The target was a SnoaL-like protein.

Target sequence: MDMPSAVQAFFTAEDLDSVVSAFTPDAVVKDEGNTYRGRQAIREWRVAARQKYQYVAEPIEAIAQGDRVKVRARVSGNFPGSPVIPGYLFRLTVEQIDGLEIAYD

Starting minibinder sequence: MSPAEQRRRIRQLRQYLDEYLEMMEAALEGAAEAAASDGGDPALVAEHLSFVEFYAKFYRITYRMLRKVERQ

All structures and outcomes below are computed predictions, and none was tested in the lab.

## Variant 1: Tyr20 to Phe

The predicted effect of mutating binder Tyr20 to Phe was strongly negative. On the first helix, Tyr20 had rested against target Pro80 and hydrogen-bonded to its backbone. Phenylalanine lacks the hydroxyl for that bond, but the variant could not be placed reliably on the target, leaving the cause uncertain. The starting design remained the template.

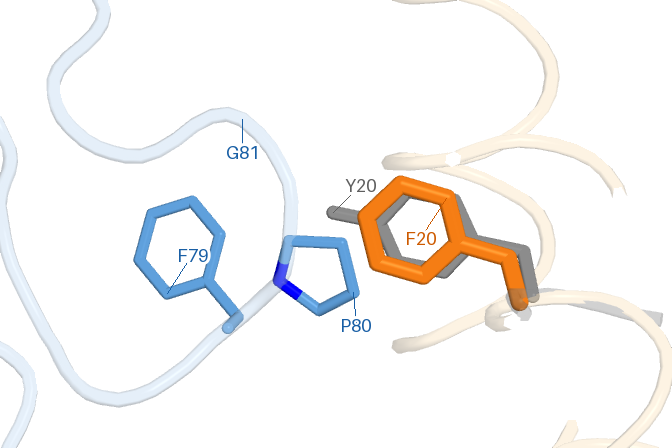
Binder Tyr20 to Phe, overlaid on the template's pose, with the old side chain gray, the new one orange, and target Phe79, Pro80 and Gly81 blue. Each close-up shows one of several predicted models, with close polar atoms joined by dashes; only those that persist from model to model count as bonds in the text.

## Variant 2: Tyr55 to Leu

When Tyr55 to Leu was introduced into the template's second helix, predicted binding improved. The tyrosine had packed against target Tyr53 and hydrogen-bonded to it, whereas leucine found no consistent partner. Binder Phe54, Phe58 and Arg64 also lost interactions, so the contacts did not explain the gain. Leu55 joined the template.

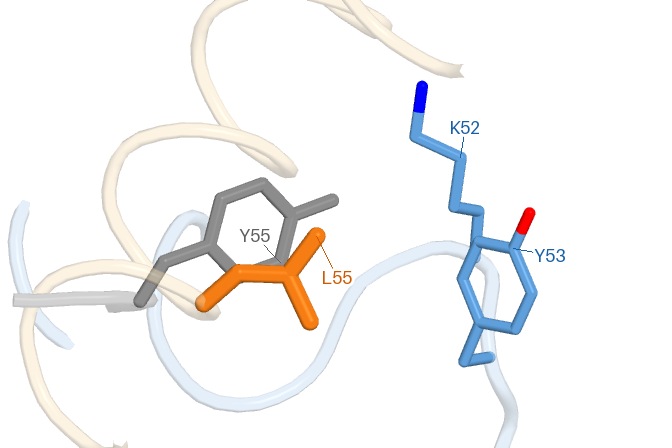
Binder Tyr55 to Leu, beside target Lys52 and Tyr53.

## Variant 3: Glu19 to Gln

Swapped into the template, Glu19 to Gln made little difference to modelled binding. Both side chains reached from the first helix to lie against target Pro80. They are polar and similar in size, which suggested that the charge itself was dispensable. The template kept Glu19.

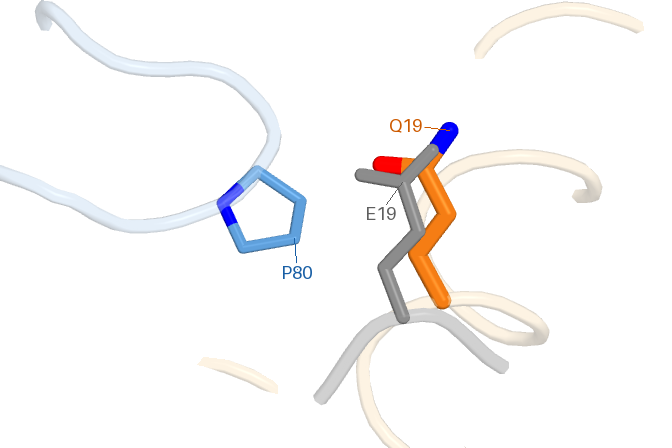
Binder Glu19 to Gln, beside target Pro80.

## Variant 4: Tyr20 to Leu

With binder Tyr20 mutated to Leu, the target was expected to be held about as tightly. Leucine still touched target Pro80 but gave up the backbone hydrogen bond, while the backbone of binder Ser50 gained one to target Tyr53. The hydroxyl therefore seemed inessential in this template, which stayed unchanged.

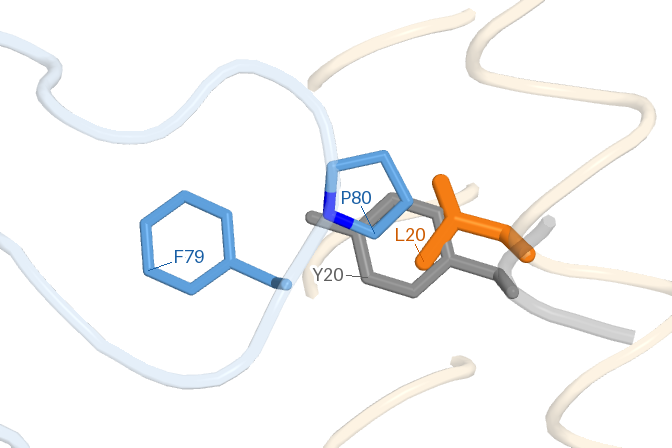
Binder Tyr20 to Leu, near target Phe79 and Pro80.

## Variant 5: Phe54 to Val

Mutating binder Phe54 to Val had a negative effect on computed binding. This second-helix ring had nestled against target Tyr55 and Phe79, but valine only grazed target Ala48 and Gln51. Although hydrophobic, it was probably too short to reach the aromatic patch. Phe54 stayed.

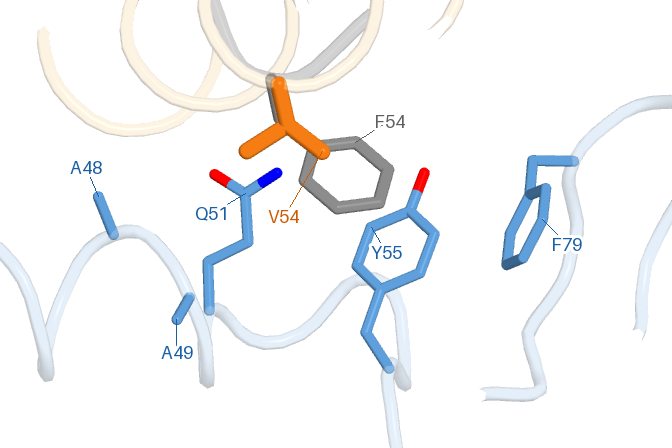
Binder Phe54 to Val, with target Ala48, Ala49, Gln51, Tyr55 and Phe79.

## Variant 6: Tyr20 to Phe alongside Leu55

When Tyr20 to Phe was introduced into the template carrying Leu55, predicted binding improved. The ring lost the hydrogen bond to target Pro80 but packed against both Pro80 and its neighbor Phe79, a nonpolar surface suited to phenylalanine. Binder Glu47 also gained a salt bridge to target Lys52.

The same mutation had fared badly with tyrosine at binder position 55, so its value apparently depended on that residue. Phe20 was carried forward.

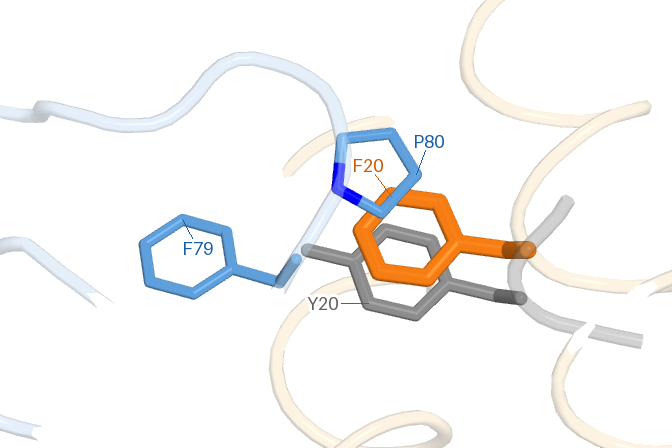
Binder Tyr20 to Phe, beside target Phe79 and Pro80.

## Variant 7: Ile61 to Tyr

Placed in the template's second helix, Ile61 to Tyr severely impaired modelled binding. Isoleucine had sat against target Glu32 and Tyr104. Tyrosine reached target Val84, Tyr104 and Asp105, hydrogen-bonding to the Asp105 backbone.

Elsewhere, binder Met23 lost touch with target Asn78, and binder Glu47 lost its salt bridge. The bulkier ring may have gained local contacts by shifting the wider interface. Ile61 was retained.

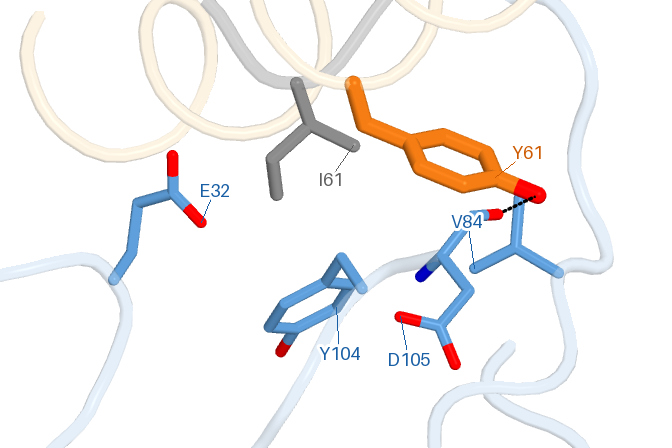
Binder Ile61 to Tyr, with target Glu32, Val84, Tyr104 and Asp105.

## Variant 8: Ser50 to Val

With Ser50 mutated to Val, the binder was predicted to grip the target about equally well. On the second helix, serine had only brushed target Tyr53, and valine was just as marginal against target Ala48. Neither side chain appeared to contribute much, and the template kept Ser50.

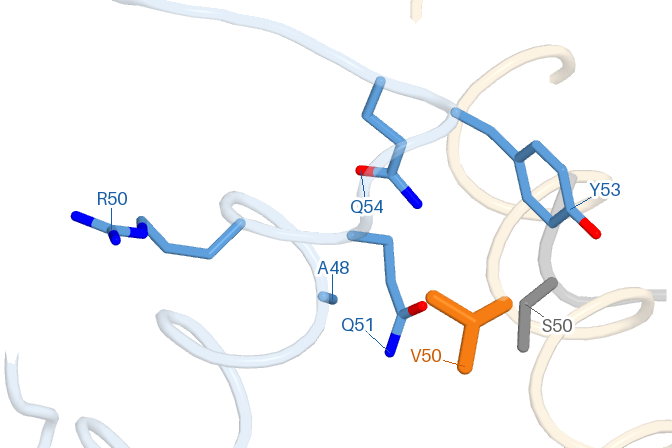
Binder Ser50 to Val, near target Ala48, Arg50, Gln51, Tyr53 and Gln54.

## Variant 9: Phe58 to Lys

The effect of binder Phe58 to Lys on predicted binding was sharply negative. From the second helix, Phe58 had contacted target Tyr55, Phe79 and Tyr104. The variant yielded no trustworthy bound structure, plausibly because it put a charge that prefers water where a nonpolar ring had fitted. The mutation was dropped.

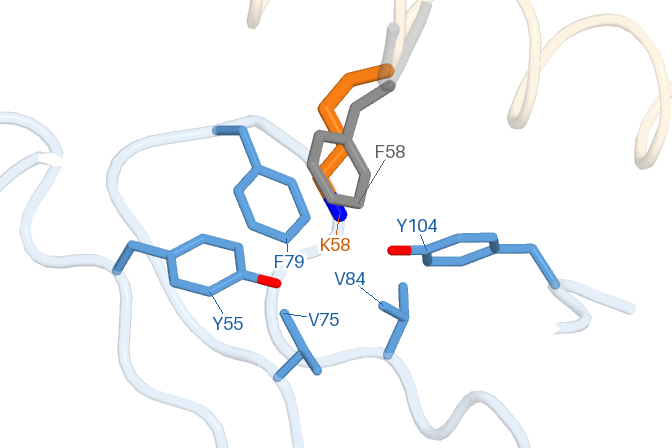
Binder Phe58 to Lys, overlaid on the template's pose, with target Tyr55, Val75, Phe79, Val84 and Tyr104.

## Variant 10: Leu55 to Met

When Leu55 to Met entered the template, computed binding declined. Leucine had by now been skimming target Asn78 and Phe79, and methionine pressed more fully on Phe79. However, binder Phe20 lost that same partner, and binder Met23 and Glu47 lost their links to target Asn78 and Lys52. The longer side chain may have competed with Phe20 for space. Leu55 stayed.

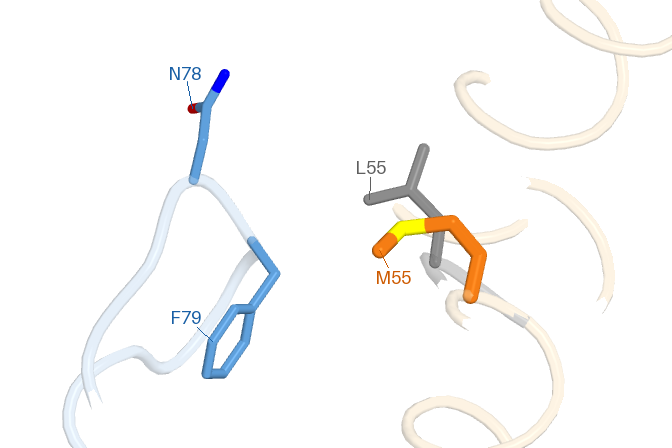
Binder Leu55 to Met, beside target Asn78 and Phe79.

## Variant 11: Met65 to Asn

Swapped into the template, Met65 to Asn left predicted binding essentially unaltered. Late in the second helix, methionine had leaned on target Asp105, which the shorter asparagine scarcely reached. That contact between nonpolar and charged residues was probably worth little. The template kept Met65.

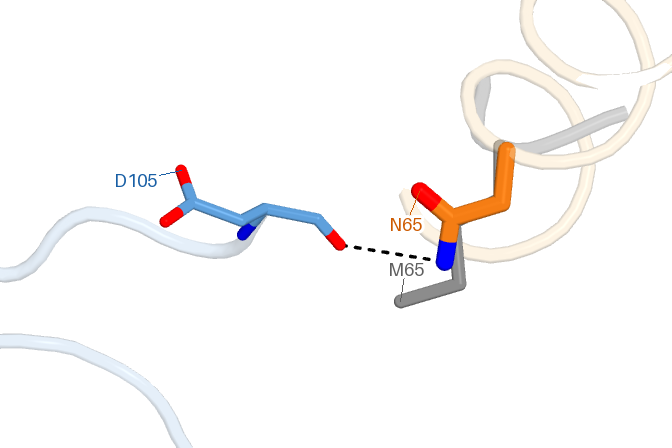
Binder Met65 to Asn, beside target Asp105.

## Variant 12: Phe20 to Trp

With binder Phe20 mutated to Trp, the target was expected to be held far more weakly. Tryptophan still met target Phe79 and Pro80, but binder Phe54 traded target Phe79 for Ala49. Binder Met23 also parted from target Asn78, and binder Glu47 lost its salt bridge. The larger ring likely nudged the interface out of alignment. Phe20 remained.

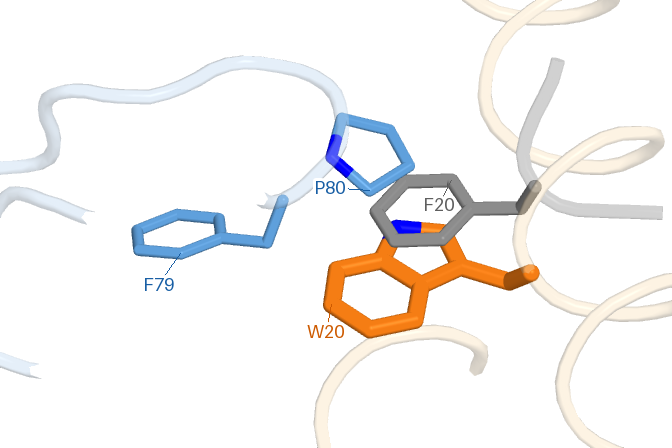
Binder Phe20 to Trp, with target Phe79 and Pro80.

## Variant 13: Glu47 to Gln

The modelled effect of binder Glu47 to Gln on binding was roughly neutral. This second-helix glutamate had lain against target Lys52 and formed a salt bridge with it, while glutamine made no lasting contact. The bridge apparently added little, as often happens when water competes for the charges. Glu47 was kept.

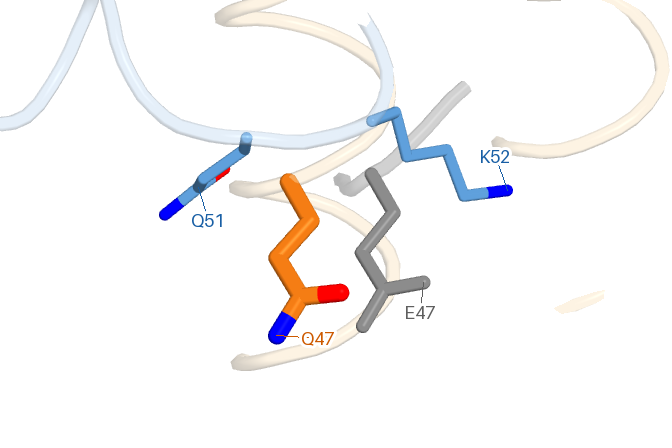
Binder Glu47 to Gln, near target Gln51 and Lys52.

## Variant 14: Phe54 to Asp

When Phe54 to Asp was introduced into the template, predicted binding fell steeply. Phenylalanine had engaged target Tyr53, Tyr55 and Phe79, and with aspartate no dependable binding arrangement emerged. Being short like valine, and charged as well, aspartate was probably a poor match for those rings. The template was unchanged.

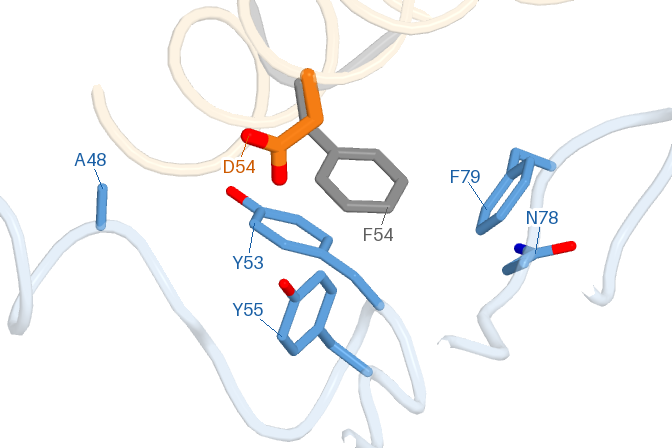
Binder Phe54 to Asp, overlaid on the template's pose, with target Ala48, Tyr53, Tyr55, Asn78 and Phe79.

## Variant 15: Ala27 to Glu

Placed in the template's first helix, Ala27 to Glu greatly boosted predicted binding. Alanine had lacked a regular partner, whereas glutamate formed a salt bridge with target Lys52. Binder Phe51 gained packing against target Ala49 and Lys52, and binder Phe54 also reached Ala49.

In exchange, binder Glu47 gave up its bridge to that lysine, and binder Met23 and Lys57 lost packing against target Asn78 and Tyr104, respectively. Engaging the lysine from position 27 may have seated the binder's rings better. Glu27 joined the template.

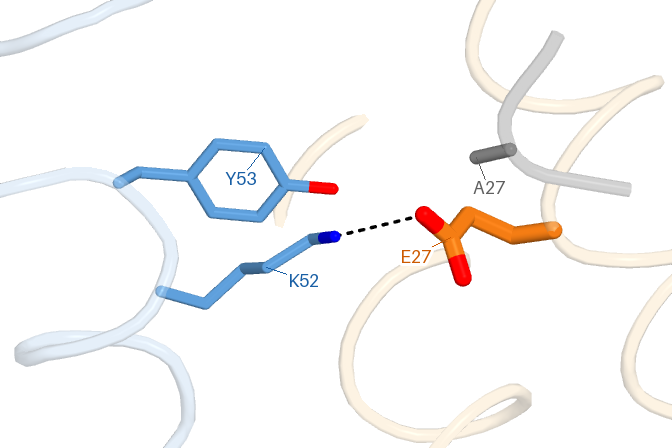
Binder Ala27 to Glu, beside target Lys52 and Tyr53.

## Variant 16: Glu19 to Leu

With Glu19 mutated to Leu, the binder was predicted to hold the target much more weakly. Glutamate had rested on target Pro80, and the leucine variant had no reliable placement. Since glutamine was tolerated, this position may need polarity, although the contacts did not show why. The mutation was discarded.

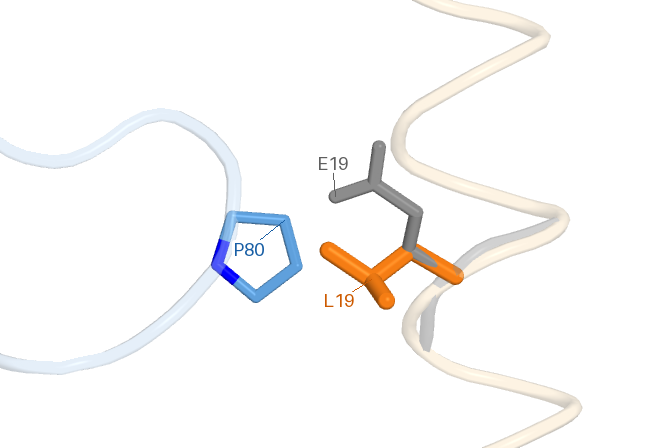
Binder Glu19 to Leu, overlaid on the template's pose, beside target Pro80.

## What the predictions favored

The best design combined Tyr20 to Phe, Ala27 to Glu and Tyr55 to Leu. It was predicted to bind far better than the start, with a confidently modelled interface.

Final sequence: MSPAEQRRRIRQLRQYLDEFLEMMEAELEGAAEAAASDGGDPALVAEHLSFVEFLAKFYRITYRMLRKVERQ

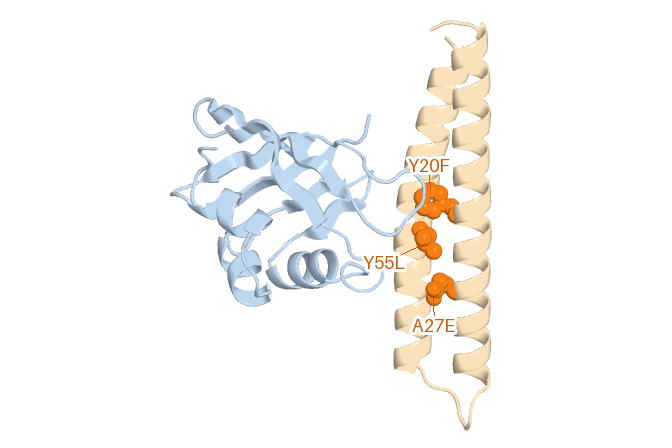
The final complex, with the target pale blue, the binder pale orange and the side chains that differ from the start shown as orange spheres.

The predictions favored aromatic rings at binder positions 54 and 58, covering target Tyr53, Tyr55, Phe79 and Tyr104. They also favored phenylalanine at binder position 20 against the target's Phe79 and Pro80 loop, accompanied by leucine at binder position 55.

Around that core, the preferred binder had glutamate at 27 to pair with target Lys52, a polar residue at 19 and a compact hydrophobic isoleucine at 61. Binder Lys57 and Arg64 bridged to target Asp31 and Glu32, though neither was varied. Binder positions 47, 50 and 65 tolerated the mutations tried.

The predictions argued against shrinking or charging the binder's central rings, placing leucine at 19, or using larger side chains at 20, 55 and 61, where a local contact could come at the expense of the overall fit.